The target is an AP2 domain-containing protein from Hylemonella gracilis, possibly a single domain of it.

Target sequence: MNIHLENAFPVGKYLVSPLTRQTESGRYTAHVSIRSGRGQATHDRVLGFFPEFGTRESALQYAAVEGQRWLSQRHCNA

Starting nanobody, numbered sequentially along the chain: QVQLQESGGGLVQPGGSLRLSCAASGTTVGNLILGWYRQAPGKERELVASIAFEDYTYYAESVEGRFTISRDNVKNTLYLQMNSLKPEDTAMYYCRDFIRGSWGQGTQVTVSS

This is the structural model for those sequences.
Amino acid sequence: MNIHLENAFPVGKYLVSPLTRQTESGRYTAHVSIRSGRGQATHDRVLGFFPEFGTRESALQYAAVEGQRWLSQRHCNA
Amino acid sequence: QVQLQESGGGLVQPGGSLRLSCAASGTTVGNLILGWYRQAPGKERELVASIAFEDYTYYAESVEGRFTISRDNVKNTLYLQMNSLKPEDTAMYYCRDFIRGSWGQGTQVTVSS
Repeated sequence: MNIHLENAFPVGKYLVSPLTRQTESGRYTAHVSIRSGRGQATHDRVLGFFPEFGTRESALQYAAVEGQRWLSQRHCNA
Repeated sequence: QVQLQESGGGLVQPGGSLRLSCAASGTTVGNLILGWYRQAPGKERELVASIAFEDYTYYAESVEGRFTISRDNVKNTLYLQMNSLKPEDTAMYYCRDFIRGSWGQGTQVTVSS
């Protein structure tokens, strides 16, 4: 990930970063990094999702949507 | 490919208003996570506002209460309504697609007395 070309977007106090990796079969995995806090108090959580995708963009979009939904369902206050 | 084109910039007096537009092609704006960034001379681009799924919006503290981000799926266009403009808002404004990392070419906003 290039620092000045970030794909991360804010949801409340969290930074949501969709992630993908191409598998050996040419499909794309979907993961999302959800980060809050700073310094030693940062909290990172990475969610992995079951579906695989035919394009990088569809994997990233799925991960972004599911990451945002995860935050909404948890009522994350801290 | 998603292509983005900004418009609506210009010269305006302090306290004035402008509405920026970002026309998208290659997909519908309702399926995108989009944002407005700005870059003043000698500074790095900063996120001003973004709109995510279910119209979840974010605003930088410096513009909260003055700027409003929105999208129109019929016109396939992202908007930034800028009210109560200040000289500090002077910058090149860019529209961005967060998933693909695409940028528009920018539109200049200049706020001067």

Nothing here rests on a binding measurement; every structure and every outcome is a computed prediction.

Trial 1 makes the substitution F98D in the binder's CDR3, where the phenylalanine lies against target A8 and F9. In the model, F98D seems to diminish affinity drastically. The variant cannot be placed reliably on the target, probably because a small, charged carboxylate is a poor partner for a methyl group and an aromatic ring. The starting design remains the incumbent.

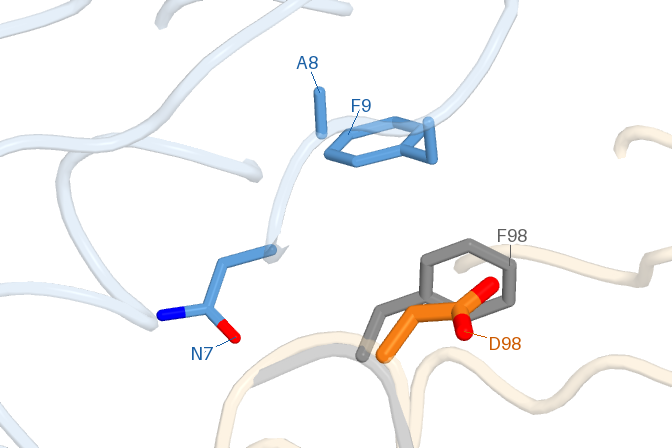
F98D overlaid on the incumbent's pose near target N7, A8 and F9, with the old side chain gray, the new one orange and target residues blue. These views use one predicted model apiece and draw its polar contacts as dashes; a bond that most other predictions lack is treated as absent in the text.

Trial 2 is Y56G, in CDR2. The tyrosine rests on target V11 and hydrogen-bonds to the backbone of target G12. Applied to this binder, Y56G is predicted to be highly detrimental to binding. No dependable binding arrangement emerges, and the substitution is dropped. Glycine removes the side chain and loosens the backbone at once, and either could be responsible.

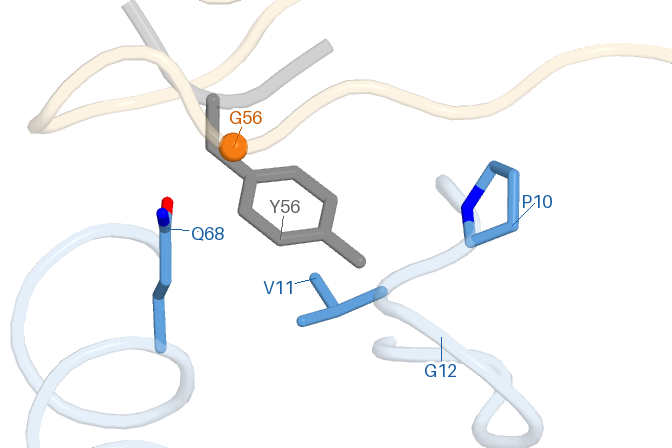
Y56G with target P10, V11, G12 and Q68.

Trial 3 combines A52G and Y56K. The binder's A52 sets its methyl group against target F9, while Y56 meets target V11 and G12. The pair greatly weakens predicted binding, leaving the complex unresolved, and is discarded. Losing a methyl and placing a charge beside a valine could both be costly, but their shares cannot be separated.

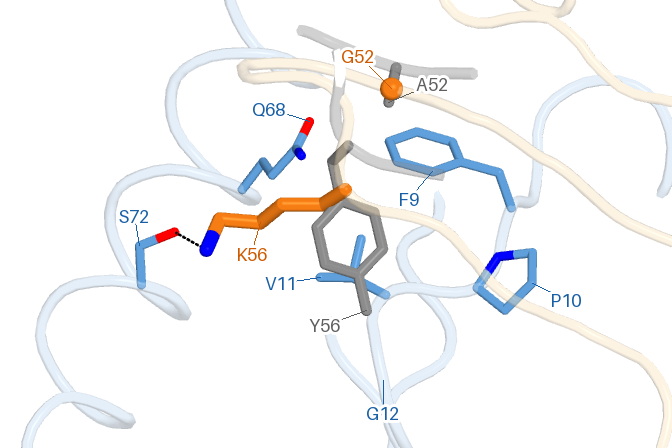
A52G and Y56K with target F9, P10, V11, G12, Q68 and S72.

Trial 4 pairs Y56L with R100Y, replacing the tyrosine on target V11 and a CDR3 arginine that lies along target E57. Applied to the incumbent, the pair is expected to strongly disfavor binding. Again the model finds no convincing placement, and the incumbent stays. Keeping position 56 hydrophobic is not enough in this combination, although the second substitution clouds any verdict on leucine.

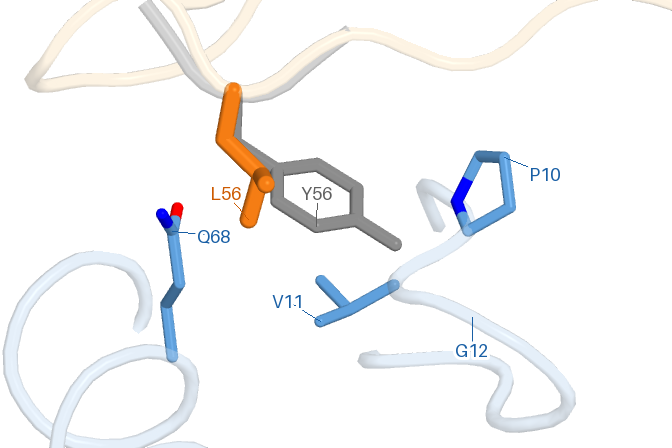
Y56L overlaid on the incumbent's pose, with target P10, V11, G12 and Q68.

Trial 5 makes R96N and F98D together. The binder's R96, in CDR3, hydrogen-bonds to the backbone of target E6, and F98 covers target A8 and F9. The pair seems to cut predicted affinity sharply, with no trustworthy complex, and is not kept. F98D does the same on its own, so the trial shows only that R96N does not rescue it.

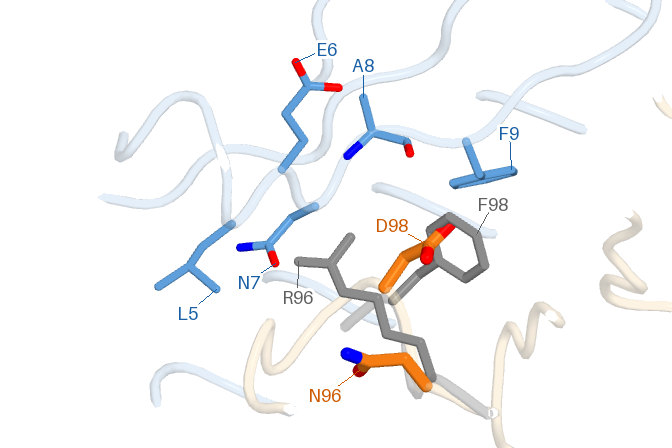
R96N and F98D overlaid on the incumbent's pose, with target L5, E6, N7, A8 and F9.

Trial 6 is F98A, which trims the ring on target A8 and F9 down to a methyl group. It is predicted to be very detrimental to binding. The variant has no well-defined position on the target and is dropped. Since alanine carries no charge, the result suggests that this site needs the large nonpolar surface of the ring.

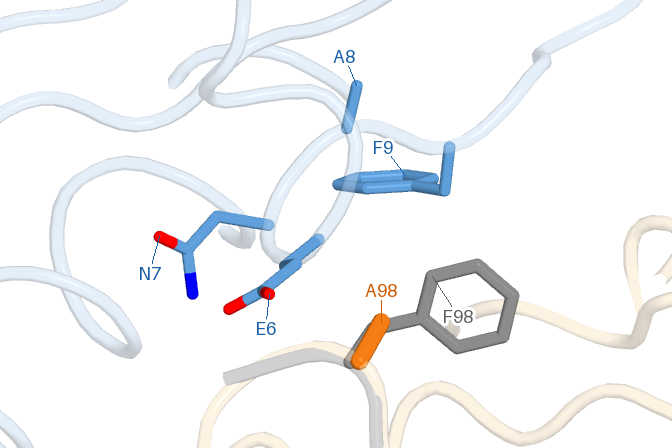
F98A with target E6, N7, A8 and F9.

Trial 7 is N31S, in CDR1, where the asparagine makes a backbone hydrogen bond with target Q61. The substitution leaves predicted binding essentially unchanged. Serine makes the same bond, as is reasonable for a contact that uses the main chain. The incumbent keeps N31.

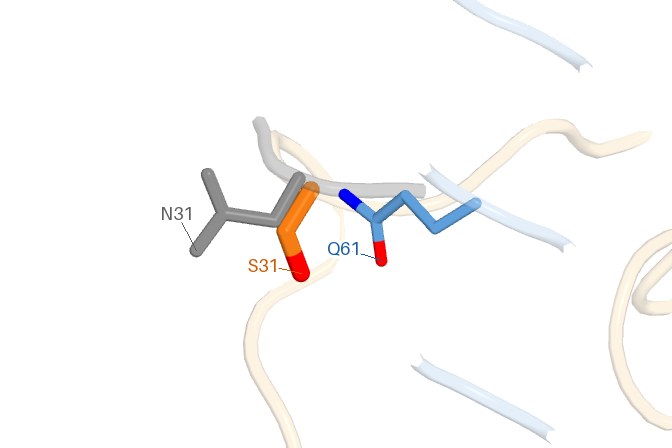
N31S with target Q61.

Trial 8 is R96H, replacing the arginine that hydrogen-bonds to the backbone of target E6. Applied to the incumbent, R96H favors binding in the model. The histidine only grazes E6, but the binder's F98 gains contact with target N7. A more compact side chain may let CDR3 settle closer to this target loop. The R96H design becomes the incumbent.

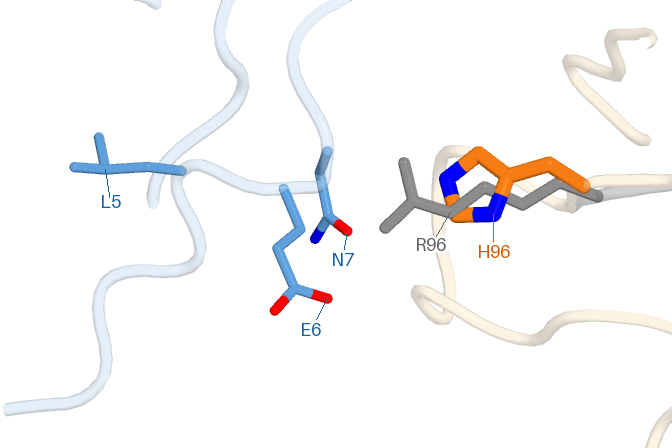
R96H with target L5, E6 and N7.

Trial 9 is Y58H, in CDR2, where the tyrosine lies against P10 of the target's strand. Y58H seems to leave predicted affinity intact. Histidine maintains the contact, suggesting that either flat ring can serve against the proline. With no clear gain, Y58 stays.

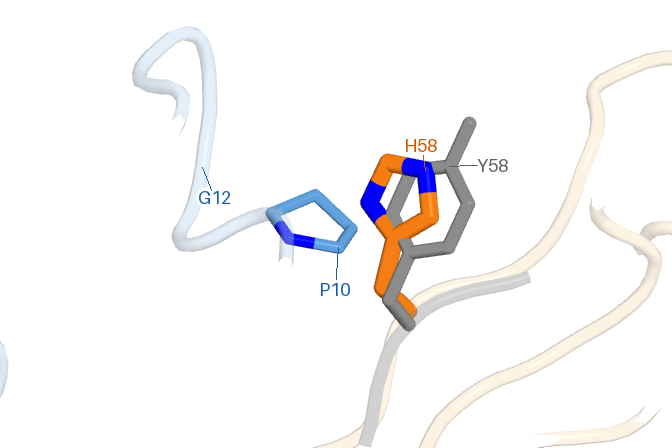
Y58H with target P10 and G12.

Trial 10 makes R100Y alone, exchanging the arginine beside E57 of the target's helix. Applied to this binder, it is predicted to be detrimental to binding. The tyrosine still contacts E57, and the binder's I99 picks up target Q61, so the contacts do not explain the decline. A bulky, rigid ring may sit poorly beside the glutamate. The incumbent is unchanged.

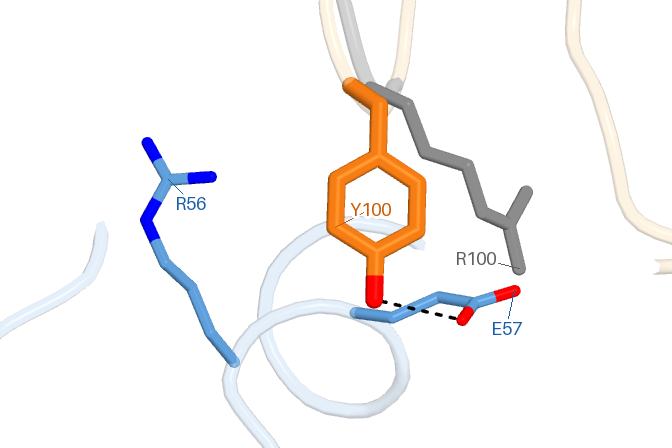
R100Y with target R56 and E57.

Trial 11 is I33P, in CDR1, where the isoleucine touches target F9. The substitution strengthens computed binding. Proline keeps the F9 contact, and the binder's F98 gains a backbone hydrogen bond to target N7. Proline rings often sit well on aromatic faces, and the smaller side chain may let neighboring CDR3 approach more closely. I33P joins R96H in the incumbent.

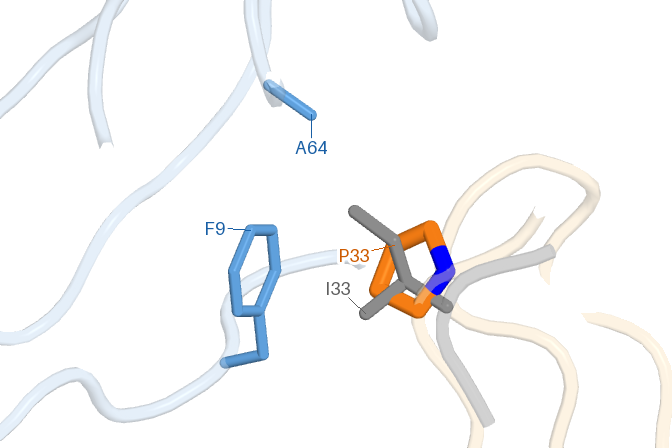
I33P with target F9 and A64.

Trial 12 is I99T, in CDR3. In the incumbent, the isoleucine leans on target E57 and L60 and makes a backbone hydrogen bond to target N7. I99T is expected to disfavor binding. Threonine touches L60 and Q61, but positions 98 and 99 both lose their hydrogen bonds to N7. New contacts from binder P33 to target A64 and from binder H96 to the target E6 backbone do not compensate. The larger hydrophobic side chain probably seats the loop better on the helix, and I99 is retained.

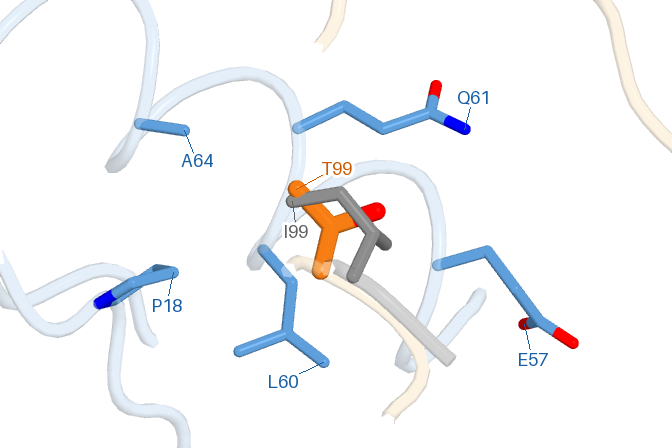
I99T with target P18, E57, L60, Q61 and A64.

Trial 13 is L32P, at a CDR1 position that only brushes target Q61. L32P seems to enhance affinity in the model. The proline is just as peripheral, and the changes appear elsewhere: binder F53 gains target Q61 and A64 while leaving R69, and binder R100 forms a salt bridge with target E57. The effect is probably indirect, with a stiffer CDR1 adjusting how the binder meets the helix. L32P is carried forward.

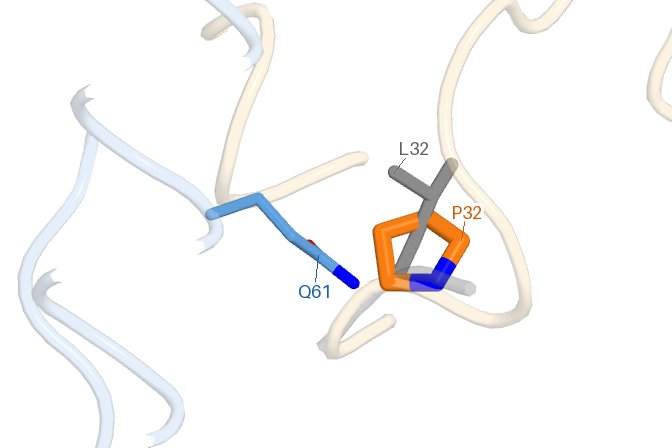
L32P with target Q61.

Trial 14 combines S50L and F53Y, both in CDR2. S50 scarcely reaches target P10, whereas F53 spreads over target F9, Q61, A64, V65 and Q68, with a backbone hydrogen bond to Q68. The pair is predicted to be neutral for binding. Leucine makes fuller contact with P10, and tyrosine keeps the helix contacts and adds a hydrogen bond to Q61. However, position 53 loses F9, and binder R100 loses its salt bridge. Gains and losses may cancel, and neither substitution is kept.

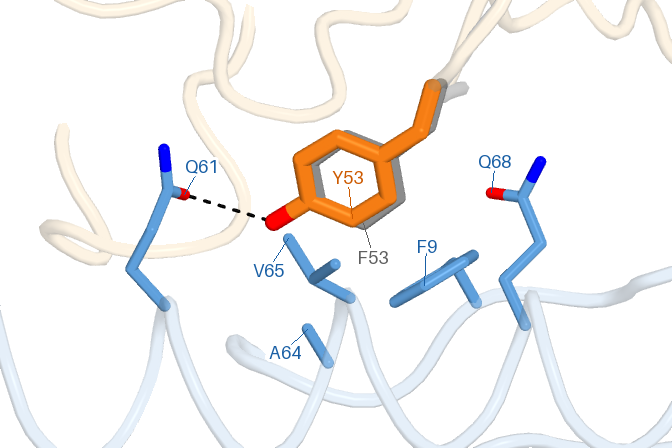
F53Y with target F9, Q61, A64, V65 and Q68.

Trial 15 makes F53V and Y56F, changing the ring that spans target F9 and the helix, and the tyrosine on target V11 and G12. Together they weaken predicted binding. V53 holds on to A64, V65 and Q68 but no longer reaches F9 or Q61. F56, lacking the hydroxyl, loses the G12 hydrogen bond and only skims target V11, Q68 and S72. Reduced coverage at 53 is a plausible cause, though neither change is isolated. The incumbent stands.

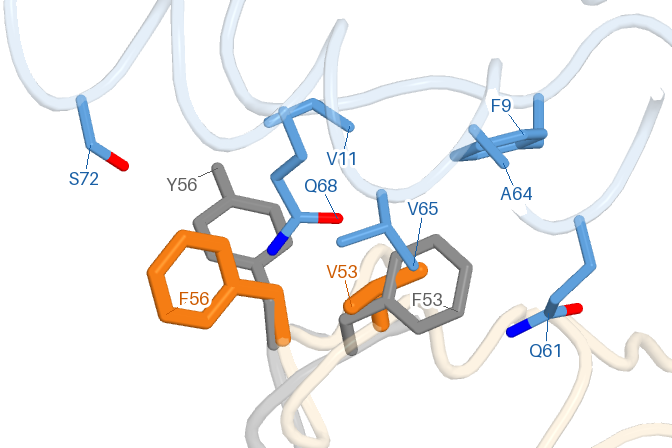
F53V and Y56F with target F9, V11, Q61, A64, V65, Q68 and S72.

Trial 16 pairs F53D with F98T. Both phenylalanines contact target F9, with F53 also covering the helix and F98 the loop at target N7 and A8. Applied to the incumbent, the pair heavily disfavors modelled binding. No credible complex is obtained, and both are discarded. Small polar groups presumably cannot replace the rings on this largely nonpolar surface, in line with the earlier trials at 98.

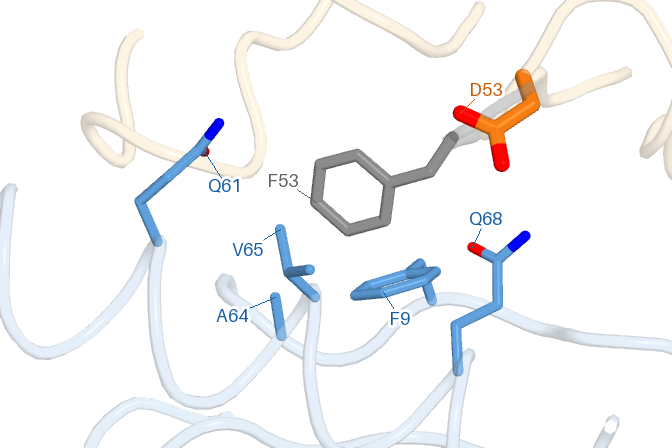
F53D overlaid on the incumbent's pose, with target F9, Q61, A64, V65 and Q68.

Trial 17 makes T28N in CDR1 and G101T in CDR3. T28 has only a glancing contact with target E57, and G101 with target E6 and N7. The pair seems to leave computed affinity about where it was. N28 has no persistent partner, T101 settles against E6 and N7, and binder R100 loses E57 altogether, salt bridge included. One peripheral contact appears to be traded for another, and the incumbent stays.

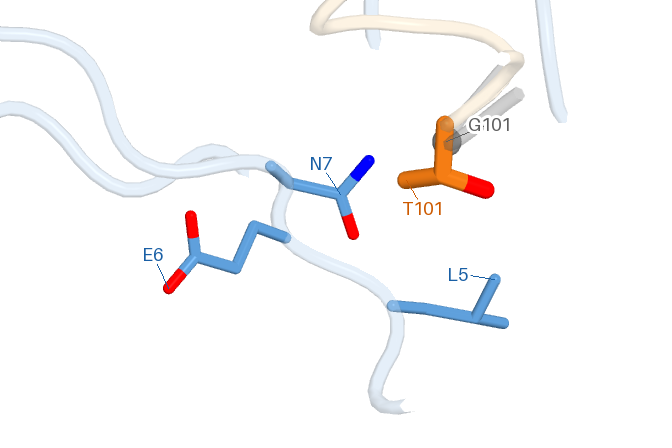
G101T with target L5, E6 and N7.

Trial 18 combines Y56V and R100S. Y56 rests on target V11 and hydrogen-bonds to the G12 backbone, and R100 forms the salt bridge with target E57. Applied to this binder, the pair is predicted to be beneficial for binding. V56 only lightly touches target V11 and Q68, and S100 target N7 and E57, so the contacts do not explain the gain, and neither substitution can take the credit alone. Smaller side chains at the rim may let the center of the interface fit better. In this background, at least, neither the tyrosine nor the salt bridge is indispensable. Both substitutions are kept.

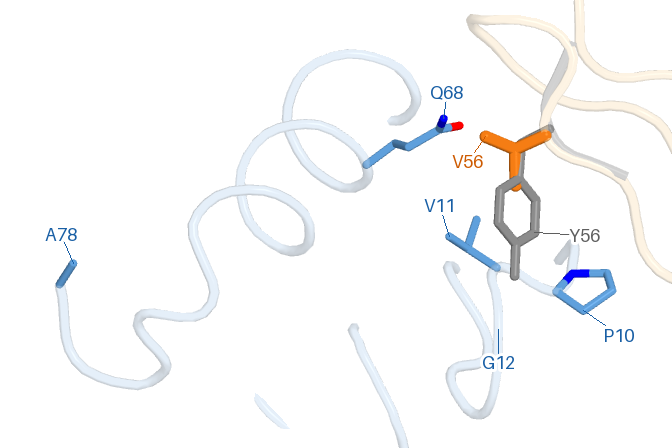
Y56V with target P10, V11, G12, Q68 and A78.

The best design overall carries L32P, I33P, Y56V, R96H and R100S. It is predicted to bind far better than the starting design, and its interface is modelled with confidence.

Final sequence: QVQLQESGGGLVQPGGSLRLSCAASGTTVGNPPLGWYRQAPGKERELVASIAFEDVTYYAESVEGRFTISRDNVKNTLYLQMNSLKPEDTAMYYCHDFISGSWGQGTQVTVSS

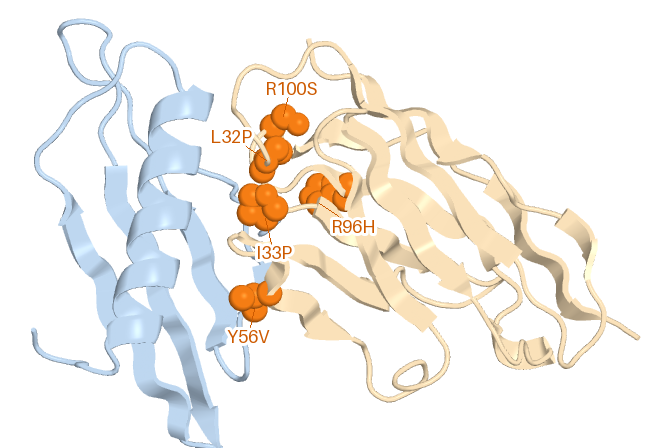
The whole final complex, with the target pale blue, the binder pale orange and side chains that differ from the start as orange spheres.

The predictions favor a binder that covers the target's loop and strand from E6 to P10, together with the helix face from E57 to Q68. Target F9 is central, and is met by binder P33, A52 and F98. Position 98 appears to need a large nonpolar side chain such as phenylalanine. Position 53 favors an aromatic ring across target Q61, A64, V65 and Q68, and position 99 a hydrophobic side chain like isoleucine against target L60. Target P10 is covered by binder L47 and a ring at 58, either tyrosine or histidine.

Many of the favored polar contacts involve the backbone, linking binder F98 and I99 to target N7, binder F53 to target Q68, and binder G30 to target Q61. Prolines at binder positions 32 and 33 are favored, probably in part for the shape they give CDR1. So is histidine at 96, which in the final design hydrogen-bonds to the target E6 backbone.

The predictions argue against small or charged residues at 98, threonine at 99, glycine at 56 and tyrosine at 100. Valine at 56 and serine at 100 are supported only as a pair, and the other replacements at 56 all occur in designs predicted to bind less well. Extra contacts at the rim bring no dependable gain, so the hydrophobic center and its backbone hydrogen bonds are the features to preserve.